The target is the YfcL family protein from Pistricoccus aurantiacus.

Target sequence: MSHPQRCEPIIRHVKISFQDTGDHDTMTDPLADRAAAIHEALRHMENHADEDQLFALGYLIPQVPLVMEMAEYEPENVEPEDFDALFAEWLEGTFAEDAMSPQDRGQILMLWLEACQLADAA

Starting binder sequence: EEENIFEVKLKMLPEVIKIIKEAKESGKNFSIFDLLRELFKKFSPLIKGFSKKEKKILYYFKYYLFYILIKSLRAIKKQ

Predicted complex (target, then binder):
């Protein structure tokens, strides 16, 4: 007898790809698009980060797919700013759950805001 | 100086396992952020000698380790 229930979590790989291949169609997803822009901004910030910033970015970057995994929405009912609000709410919960110090919270928030600014300018 | 990306991954796997074991033993009395910092302190020296292109691959590996740890440690806290 083979196993069992396959446990297939619905994990959206946040596959951040904006390549237009001529087959591009279709459904716009403003939340996913904003998540992708934030992800790219955070990865860009790694190129110039010092040691403390590299650690903090390592904490922040995985939060993007985690937020997208729990988000429930219809693409036609959201705006890019809804991602930012959802992510900020997620961070607040994470700060509390981890009992993070005010200094660590401040460091994470500063990097988050910088990523938002970079994504806005792209 | 001859460490390659594969050897870094092999060295880091036991450290991840150790952190998860210690978290299970601590009875939910741990900070996820502090445990990630401990892992980073082991990771950072291992990659100093790599090229810029190799470091980008290793930063993605770090992201994946942090993703796994965050999910695992949150699951432990919820038990």
């Amino acid at each position: 007898m083979s196993h069992p229930q396959r446990c297939e979590p619905i994990i959206r790989h946040v596959k951040i790809s904006f390549q237009d291949t001529g087959d591009h169609d279709t459904m716009t997803d403003p939340l996913a698009d904003r998540a992708a822009a934030i992800h790219e901004a955070l990865r860009h910030m790694e190129n110039h980060a010092d040691e403390d910033q590299l650690f903090a970015l390592g904490y922040l970057i995985p939060q993007v797919p985690l937020v997208m995994e729990m988000a429930e929405y219809e693409p036609e009912n959201v705006e890019p700013e809804d991602f930012d609000a959802l992510f900020a709410e997620w961070l607040e919960g994470t700060f509390a759950e981890d009992a993070m110090s005010p200094q660590d919270r401040g460091q994470i928030l500063m990097l988050w805001l910088e990523a938002c600014q970079l994504a806005d300018a792209a | 100086e001859e460490e390659n990306i594969f050897e870094v991954k092999l060295k880091m796997l036991p450290e991840v396992i150790k952190i998860i074991k210690e978290a299970k033993e601590s009875g939910k009395n741990f900070s996820i952020f502090d445990l990630l910092r401990e892992l980073f302190k082991k990771f950072s020296p291992l990659i100093k000698g790599f090229s810029k292109k190799e470091k980008k691959i290793l930063y993605y590996f770090k992201y994946y380790l942090f993703y796994i740890l965050i999910k695992s440690l949150r699951a432990i806290k919820k038990q």

All structures and binding changes described here are predicted by a computational model, not measured.

In the variant changing the binder's phenylalanine 33 to alanine and phenylalanine 66 to methionine, the predicted interaction is greatly weakened relative to the starting design, the initial reference. Phe33, in helix 2, lies against the target's Phe55, Tyr59, Met100, Asp104 and Ile108. Alanine keeps only Met100 and adds a backbone hydrogen bond to the target's Asp98. In helix 3, Met66 retains the target's Gly58 but loses Phe55. Both rings leave the same target residue, so their combined loss may matter.

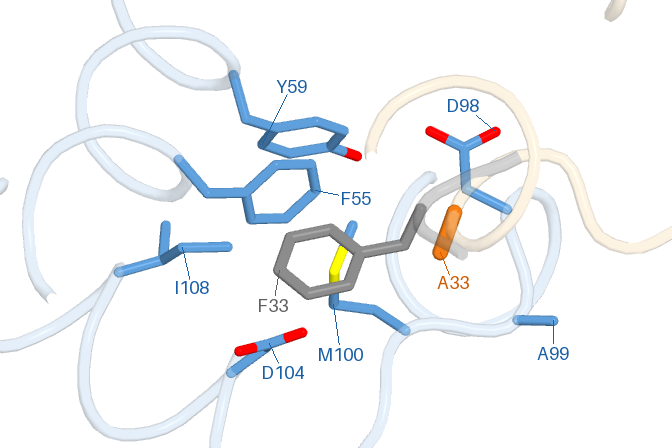
Phenylalanine 33 to alanine near the target's Phe55, Tyr59 and Met100, with the old side chain gray, the new one orange and target residues blue. Each close-up shows one of several predicted models, with close polar atoms joined by dashes; the text goes by what most predictions agree on, which may be fewer bonds.

Changing arginine 37 to lysine and lysine 62 to tryptophan has the predicted consequence of much weaker binding. In the reference, Arg37 in helix 2 forms a salt bridge with the target's Asp104. Lys62 in helix 3 pairs with the target's Glu46 and hydrogen bonds to its Leu54 backbone. Lysine preserves the charge at 37, whereas bulky, neutral tryptophan removes it at 62. That is a plausible cause, but the variant cannot be placed reliably on the target.

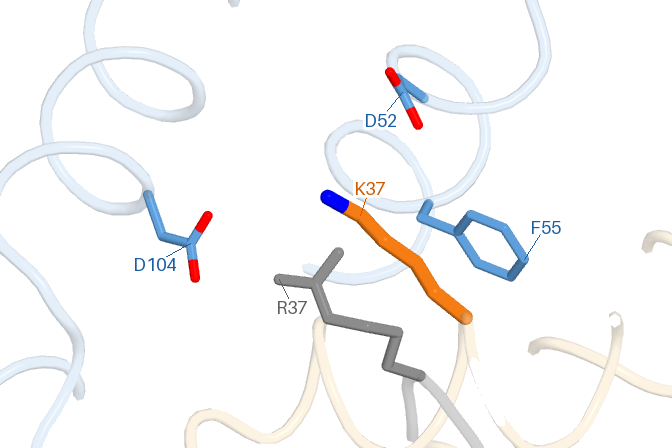
Arginine 37 to lysine, with the target's Asp52, Phe55 and Asp104.

The variant with phenylalanine 33 to proline and tyrosine 67 to glutamate is predicted to perform far worse than the reference. Tyr67, in helix 3, normally covers the target's Pro62, Pro65 and Leu66 and hydrogen bonds to its Glu69. No dependable complex emerges, but glutamate could repel Glu69, and proline could disturb the binder's helix 2.

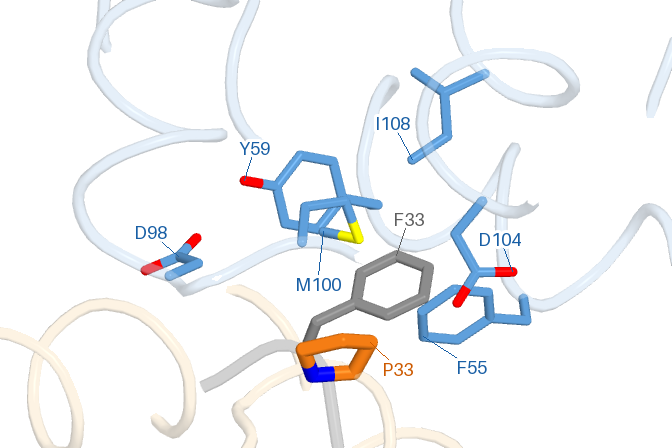
Phenylalanine 33 to proline, with the target's Phe55, Tyr59 and Met100.

With phenylalanine 33 to leucine and isoleucine 70 to leucine, binding is expected to fall far below the reference. Leu33 keeps the ring's partners except the target's Ile108, and Leu70 in helix 3 meets the target's Pro62 and Leu66 just as isoleucine does. These small contact differences do not explain so large a drop.

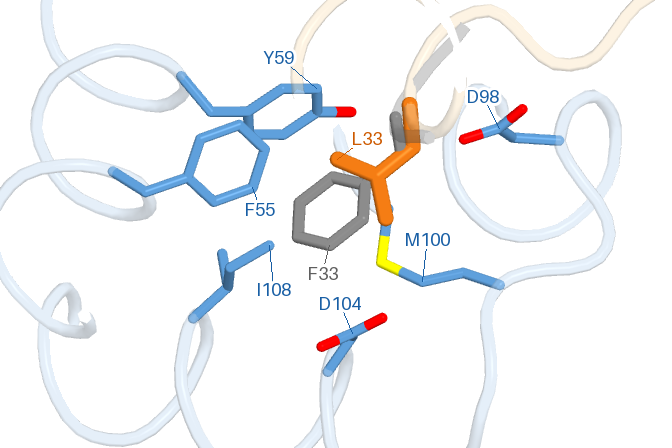
Phenylalanine 33 to leucine, with the target's Phe55, Tyr59, Met100 and Ile108.

With phenylalanine 33 to alanine and lysine 62 to alanine in place, the modelled binder appears to underperform the reference badly. Its position on the target is uncertain. Ala33 still allows a defined complex when paired with Met66, which suggests that losing Lys62 and its bonds to the target's Glu46 and Leu54 contributes here.

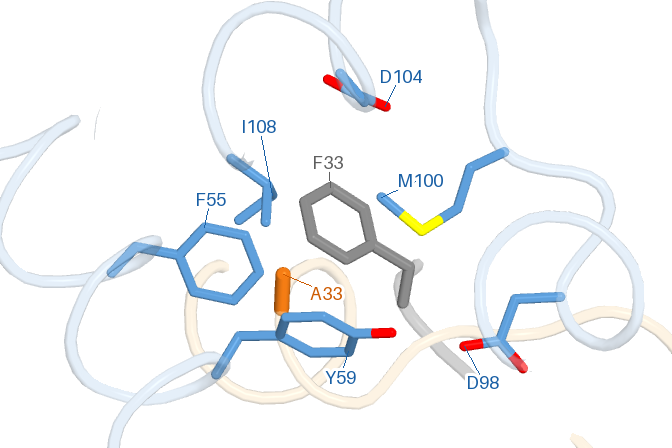
Phenylalanine 33 to alanine, overlaid on the reference pose, with the target's Phe55, Tyr59 and Met100.

In the variant with lysine 62 to arginine and arginine 74 to asparagine, the computed interaction is much weaker. Arg62 rests against the target's Phe55 instead of bonding to Glu46 and Leu54, so positive charge alone does not reproduce lysine's contacts. In helix 3, Asn74 keeps the hydrogen bond to the target's Thr94 and touches Trp90, but gives up the salt bridge to Glu97. Either lost charge pair could be costly.

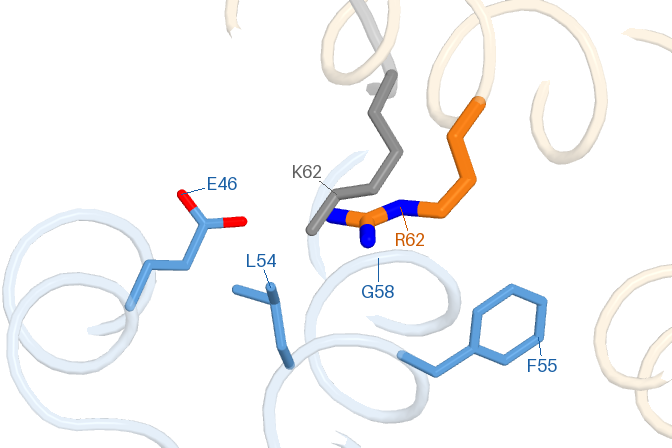
Lysine 62 to arginine, with the target's Glu46, Leu54 and Phe55.

The expected consequence of isoleucine 32 to threonine and arginine 74 to glutamate is sharply weakened binding. Ile32, in helix 2, lies against the target's Asp98, and Arg74 pairs with its Glu97. The variant has no trustworthy pose, though repulsion is a reasonable guess, since glutamate brings a negative charge toward an acidic patch.

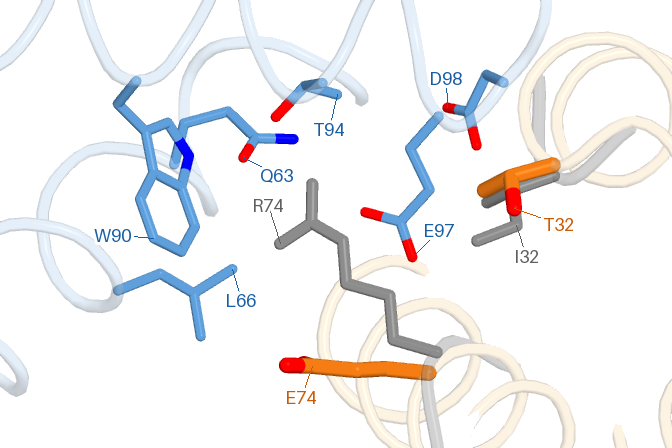
Arginine 74 to glutamate and isoleucine 32 to threonine, overlaid on the reference pose, with the target's Thr94, Glu97 and Asp98.

Against the target, the variant with tyrosine 60 to methionine and phenylalanine 66 to isoleucine is predicted to do far worse than the reference. Met60, in helix 3, makes fuller contact with the target's Arg43 than tyrosine does. Ile66 touches the target's Gly58 and Pro62 but not Phe55. The binder's Tyr67 and Ile70 also leave the target's Pro62, and Lys62 loses its backbone bond, perhaps because branched isoleucine alters how helix 3 sits.

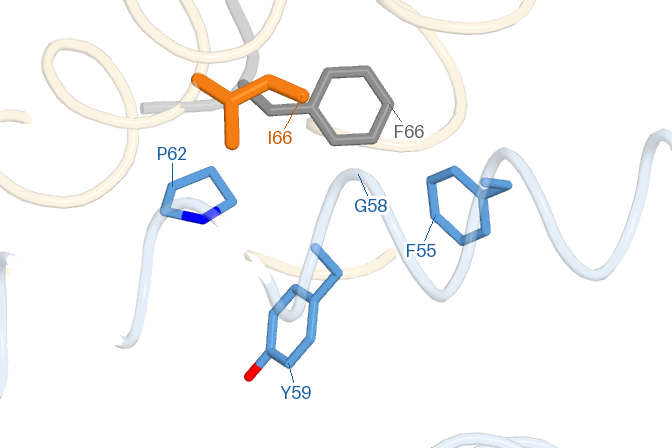
Phenylalanine 66 to isoleucine, with the target's Phe55, Gly58 and Pro62.

Once phenylalanine 40 to glutamate and phenylalanine 66 to aspartate are introduced, binding is expected to decrease steeply. Phe40, in helix 2, spans the target's Glu51, Leu54 and Phe55, while glutamate keeps only Phe55. Asp66 merely grazes the target's Gly58 and Pro62. Charged groups probably suit this largely nonpolar surface poorly, because they must shed water with no complementary partner.

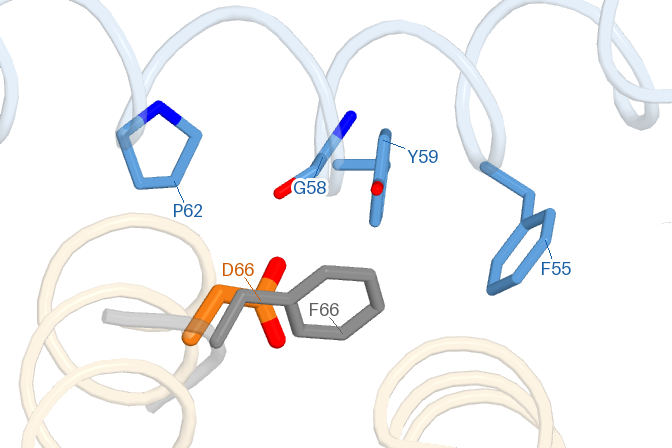
Phenylalanine 66 to aspartate, with the target's Phe55, Gly58 and Pro62.

With phenylalanine 33 to asparagine and arginine 37 to methionine, the binder is predicted to fall well short of the reference. Asn33 touches the target's Met100 and hydrogen bonds to Asp104, but leaves Phe55 and Tyr59. Met37 stays on the target's Phe55 yet cannot form a salt bridge with Asp104. The new hydrogen bond may be too little to offset both losses together.

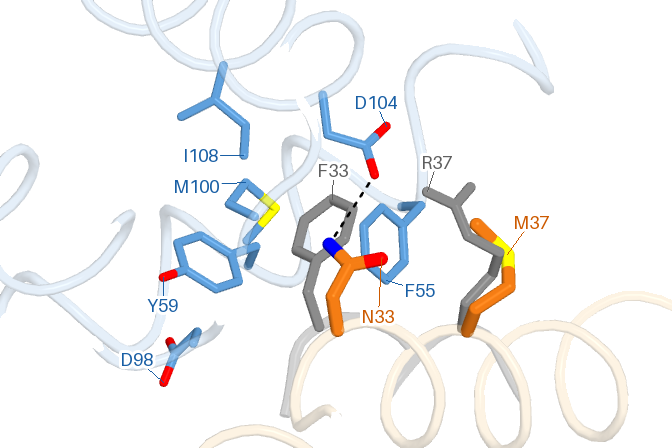
Phenylalanine 33 to asparagine and arginine 37 to methionine, with the target's Phe55, Met100 and Asp104.

In the variant with phenylalanine 33 to leucine and tyrosine 60 to glutamine, the modelled interaction is greatly weakened. Leu33 again misses the target's Ile108, and Gln60, like tyrosine, only brushes its Arg43. The binder's unchanged Lys62 loses its salt bridge to the target's Glu46, which may contribute, though neither change clearly explains that loss.

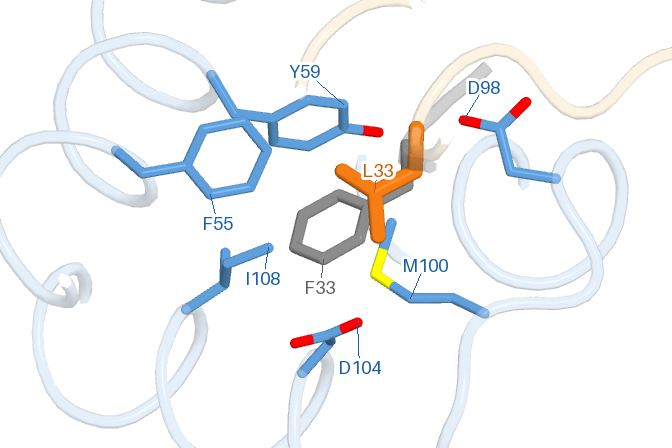
Phenylalanine 33 to leucine, with the target's Phe55, Tyr59, Asp104 and Ile108.

Combining arginine 37 to lysine with arginine 74 to glutamine is predicted to result in much weaker binding. Lys37 remains against the target's Phe55 without the Asp104 salt bridge. Gln74 behaves like asparagine, meeting the target's Trp90 and Thr94 but losing Glu97. The recurring pattern suggests that this acidic region prefers a positive charge at binder position 74.

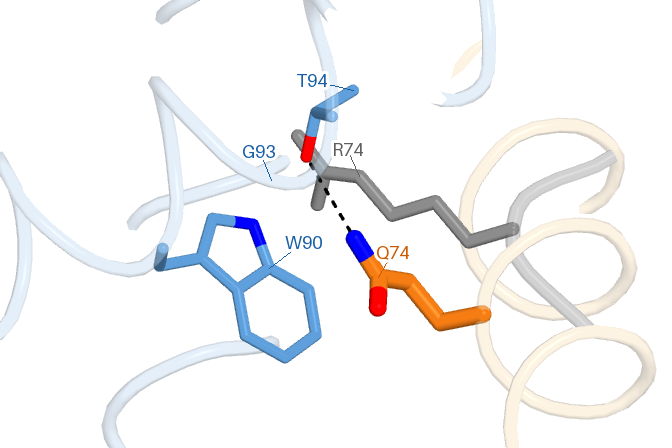
Arginine 74 to glutamine, with the old binder overlaid on the new pose, near the target's Trp90, Gly93 and Thr94.

The variant with arginine 37 to lysine and tyrosine 63 to asparagine is predicted to perform better than the reference, and it becomes the new reference. Lys37 again contacts only the target's Phe55. In helix 3, Tyr63 lies across the target's Ile61, Pro62 and Pro65; the smaller asparagine keeps Ile61 and donates a hydrogen bond to Glu46. The binder's Lys62 also settles against the target's Leu54. The added polar bond may account for the gain, although neither change is tested alone. Lys37 is evidently tolerable, which shifts suspicion for its earlier losses toward Trp62 and Gln74.

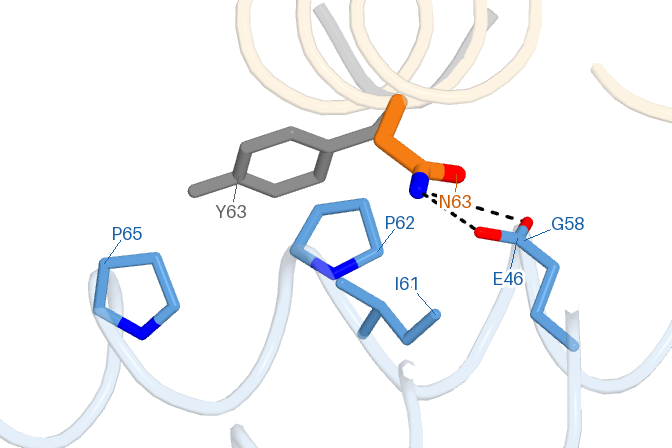
Tyrosine 63 to asparagine, with the target's Glu46, Ile61, Pro62 and Pro65.

With lysine 62 to methionine and asparagine 63 to tyrosine, binding is expected to drop far below the new reference. Met62 has no persistent partner, and both positions lose their bonds to the target's Glu46. The binder adopts a different pose, with Tyr63 against the target's Tyr59, Pro62, Gln63 and Leu66. Since the starting design also has Tyr63, the shift suggests that Lys62 helps hold helix 3 in register.

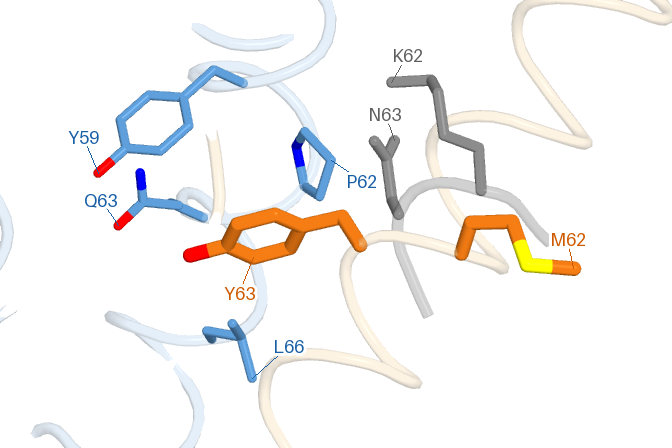
Asparagine 63 to tyrosine and lysine 62 to methionine, with the old binder overlaid on the new pose, near the target's Tyr59, Pro62, Gln63 and Leu66.

With phenylalanine 33 to serine and lysine 78 to arginine in place, the modelled binder appears to outbind the reference, and both changes are carried forward. Ser33 gives up the target's Phe55, Tyr59 and Asp104 while keeping Met100 and a backbone hydrogen bond to Asp98. Neither residue at 78, in helix 3, touches the target consistently. The binder's Arg74 gains a salt bridge to the target's Asp98, but the unsuccessful Ala33 and Met66 variant shows that too, along with the same contacts at 33. The contacts therefore leave the gain unexplained, although the ring is clearly dispensable in this background.

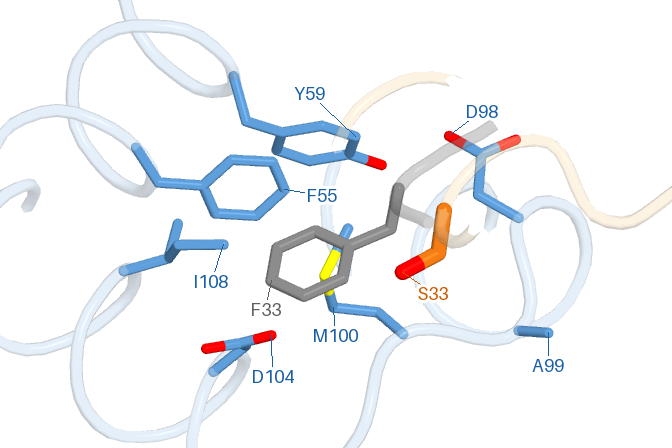
Phenylalanine 33 to serine, with the target's Phe55, Tyr59, Asp98 and Met100.

In the variant with isoleucine 32 to valine and serine 44 to valine, the predicted interaction is essentially preserved, and the reference stays. Val32 touches the target's Asp98 as isoleucine does. Ser44, in helix 2, has no stable partner in this reference, while valine reaches the target's Glu51. A small nonpolar group probably gains little beside that charged residue.

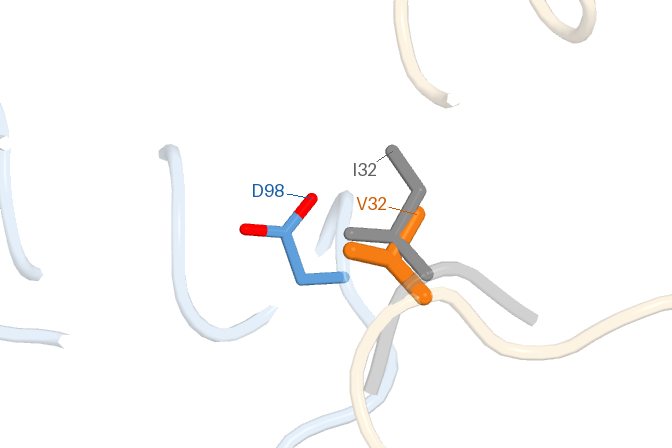
Isoleucine 32 to valine, with the target's Asp98.

The expected consequence of isoleucine 32 to valine and phenylalanine 66 to methionine is roughly unchanged binding, and neither is kept. Val32 again meets the target's Asp98. Met66 retains the target's Gly58 but loses Phe55 and Tyr59, while the binder's Ile70 replaces Tyr67 against the target's Pro62. Flexible, nonpolar methionine thus seems an adequate substitute here, despite the large loss when it accompanies Ala33 in the starting design.

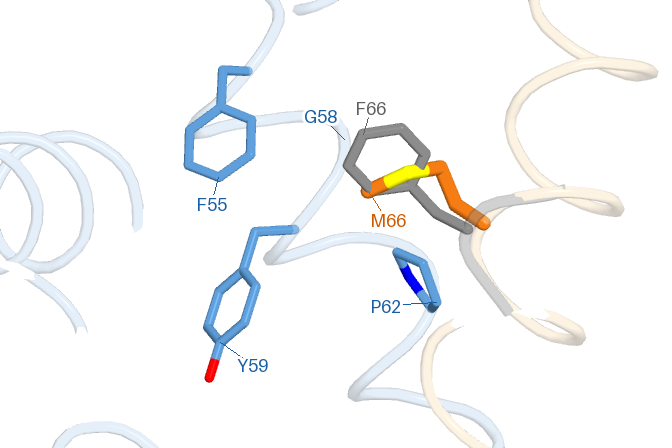
Phenylalanine 66 to methionine, with the target's Phe55, Gly58, Tyr59 and Pro62.

The best design overall carries phenylalanine 33 to serine, arginine 37 to lysine, tyrosine 63 to asparagine and lysine 78 to arginine. It is predicted to bind far better than the start, with a confidently modelled interface.

Final binder sequence: EEENIFEVKLKMLPEVIKIIKEAKESGKNFSISDLLKELFKKFSPLIKGFSKKEKKILYYFKNYLFYILIKSLRAIKRQ

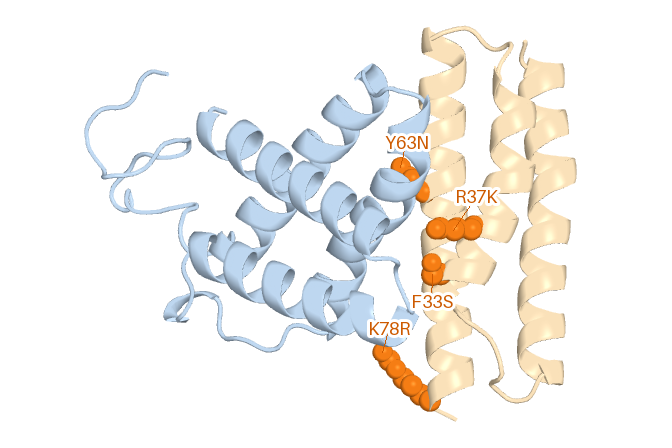
The final complex, with the target pale blue, the binder pale orange and the side chains that differ from the start as orange spheres.

The predictions favor a nonpolar center bordered by partners for the target's acidic residues. The binder's Leu36, Phe40, Tyr59 and Phe66 together cover the target's Leu54, Phe55, Gly58 and Tyr59, while the binder's Tyr67 lies over the target's Pro62, Pro65 and Leu66. Position 66 takes phenylalanine or, in the final background, methionine. Position 32 accepts isoleucine or valine, and position 33 can be as small as serine alongside the other retained changes.

Around that center, the favored design places Lys62 and Asn63 against the target's Glu46, and Arg74 against its Asp98. Further salt bridges in the final model join the binder's Lys37, Lys48 and Lys71 to the target's Asp104, Glu51 and Glu69, respectively. The predictions argue against replacing Lys62, even with arginine, removing the positive charge at 74, or putting acidic side chains at 40, 66 or 67. Because every variant pairs two changes, these preferences remain inferences from combinations.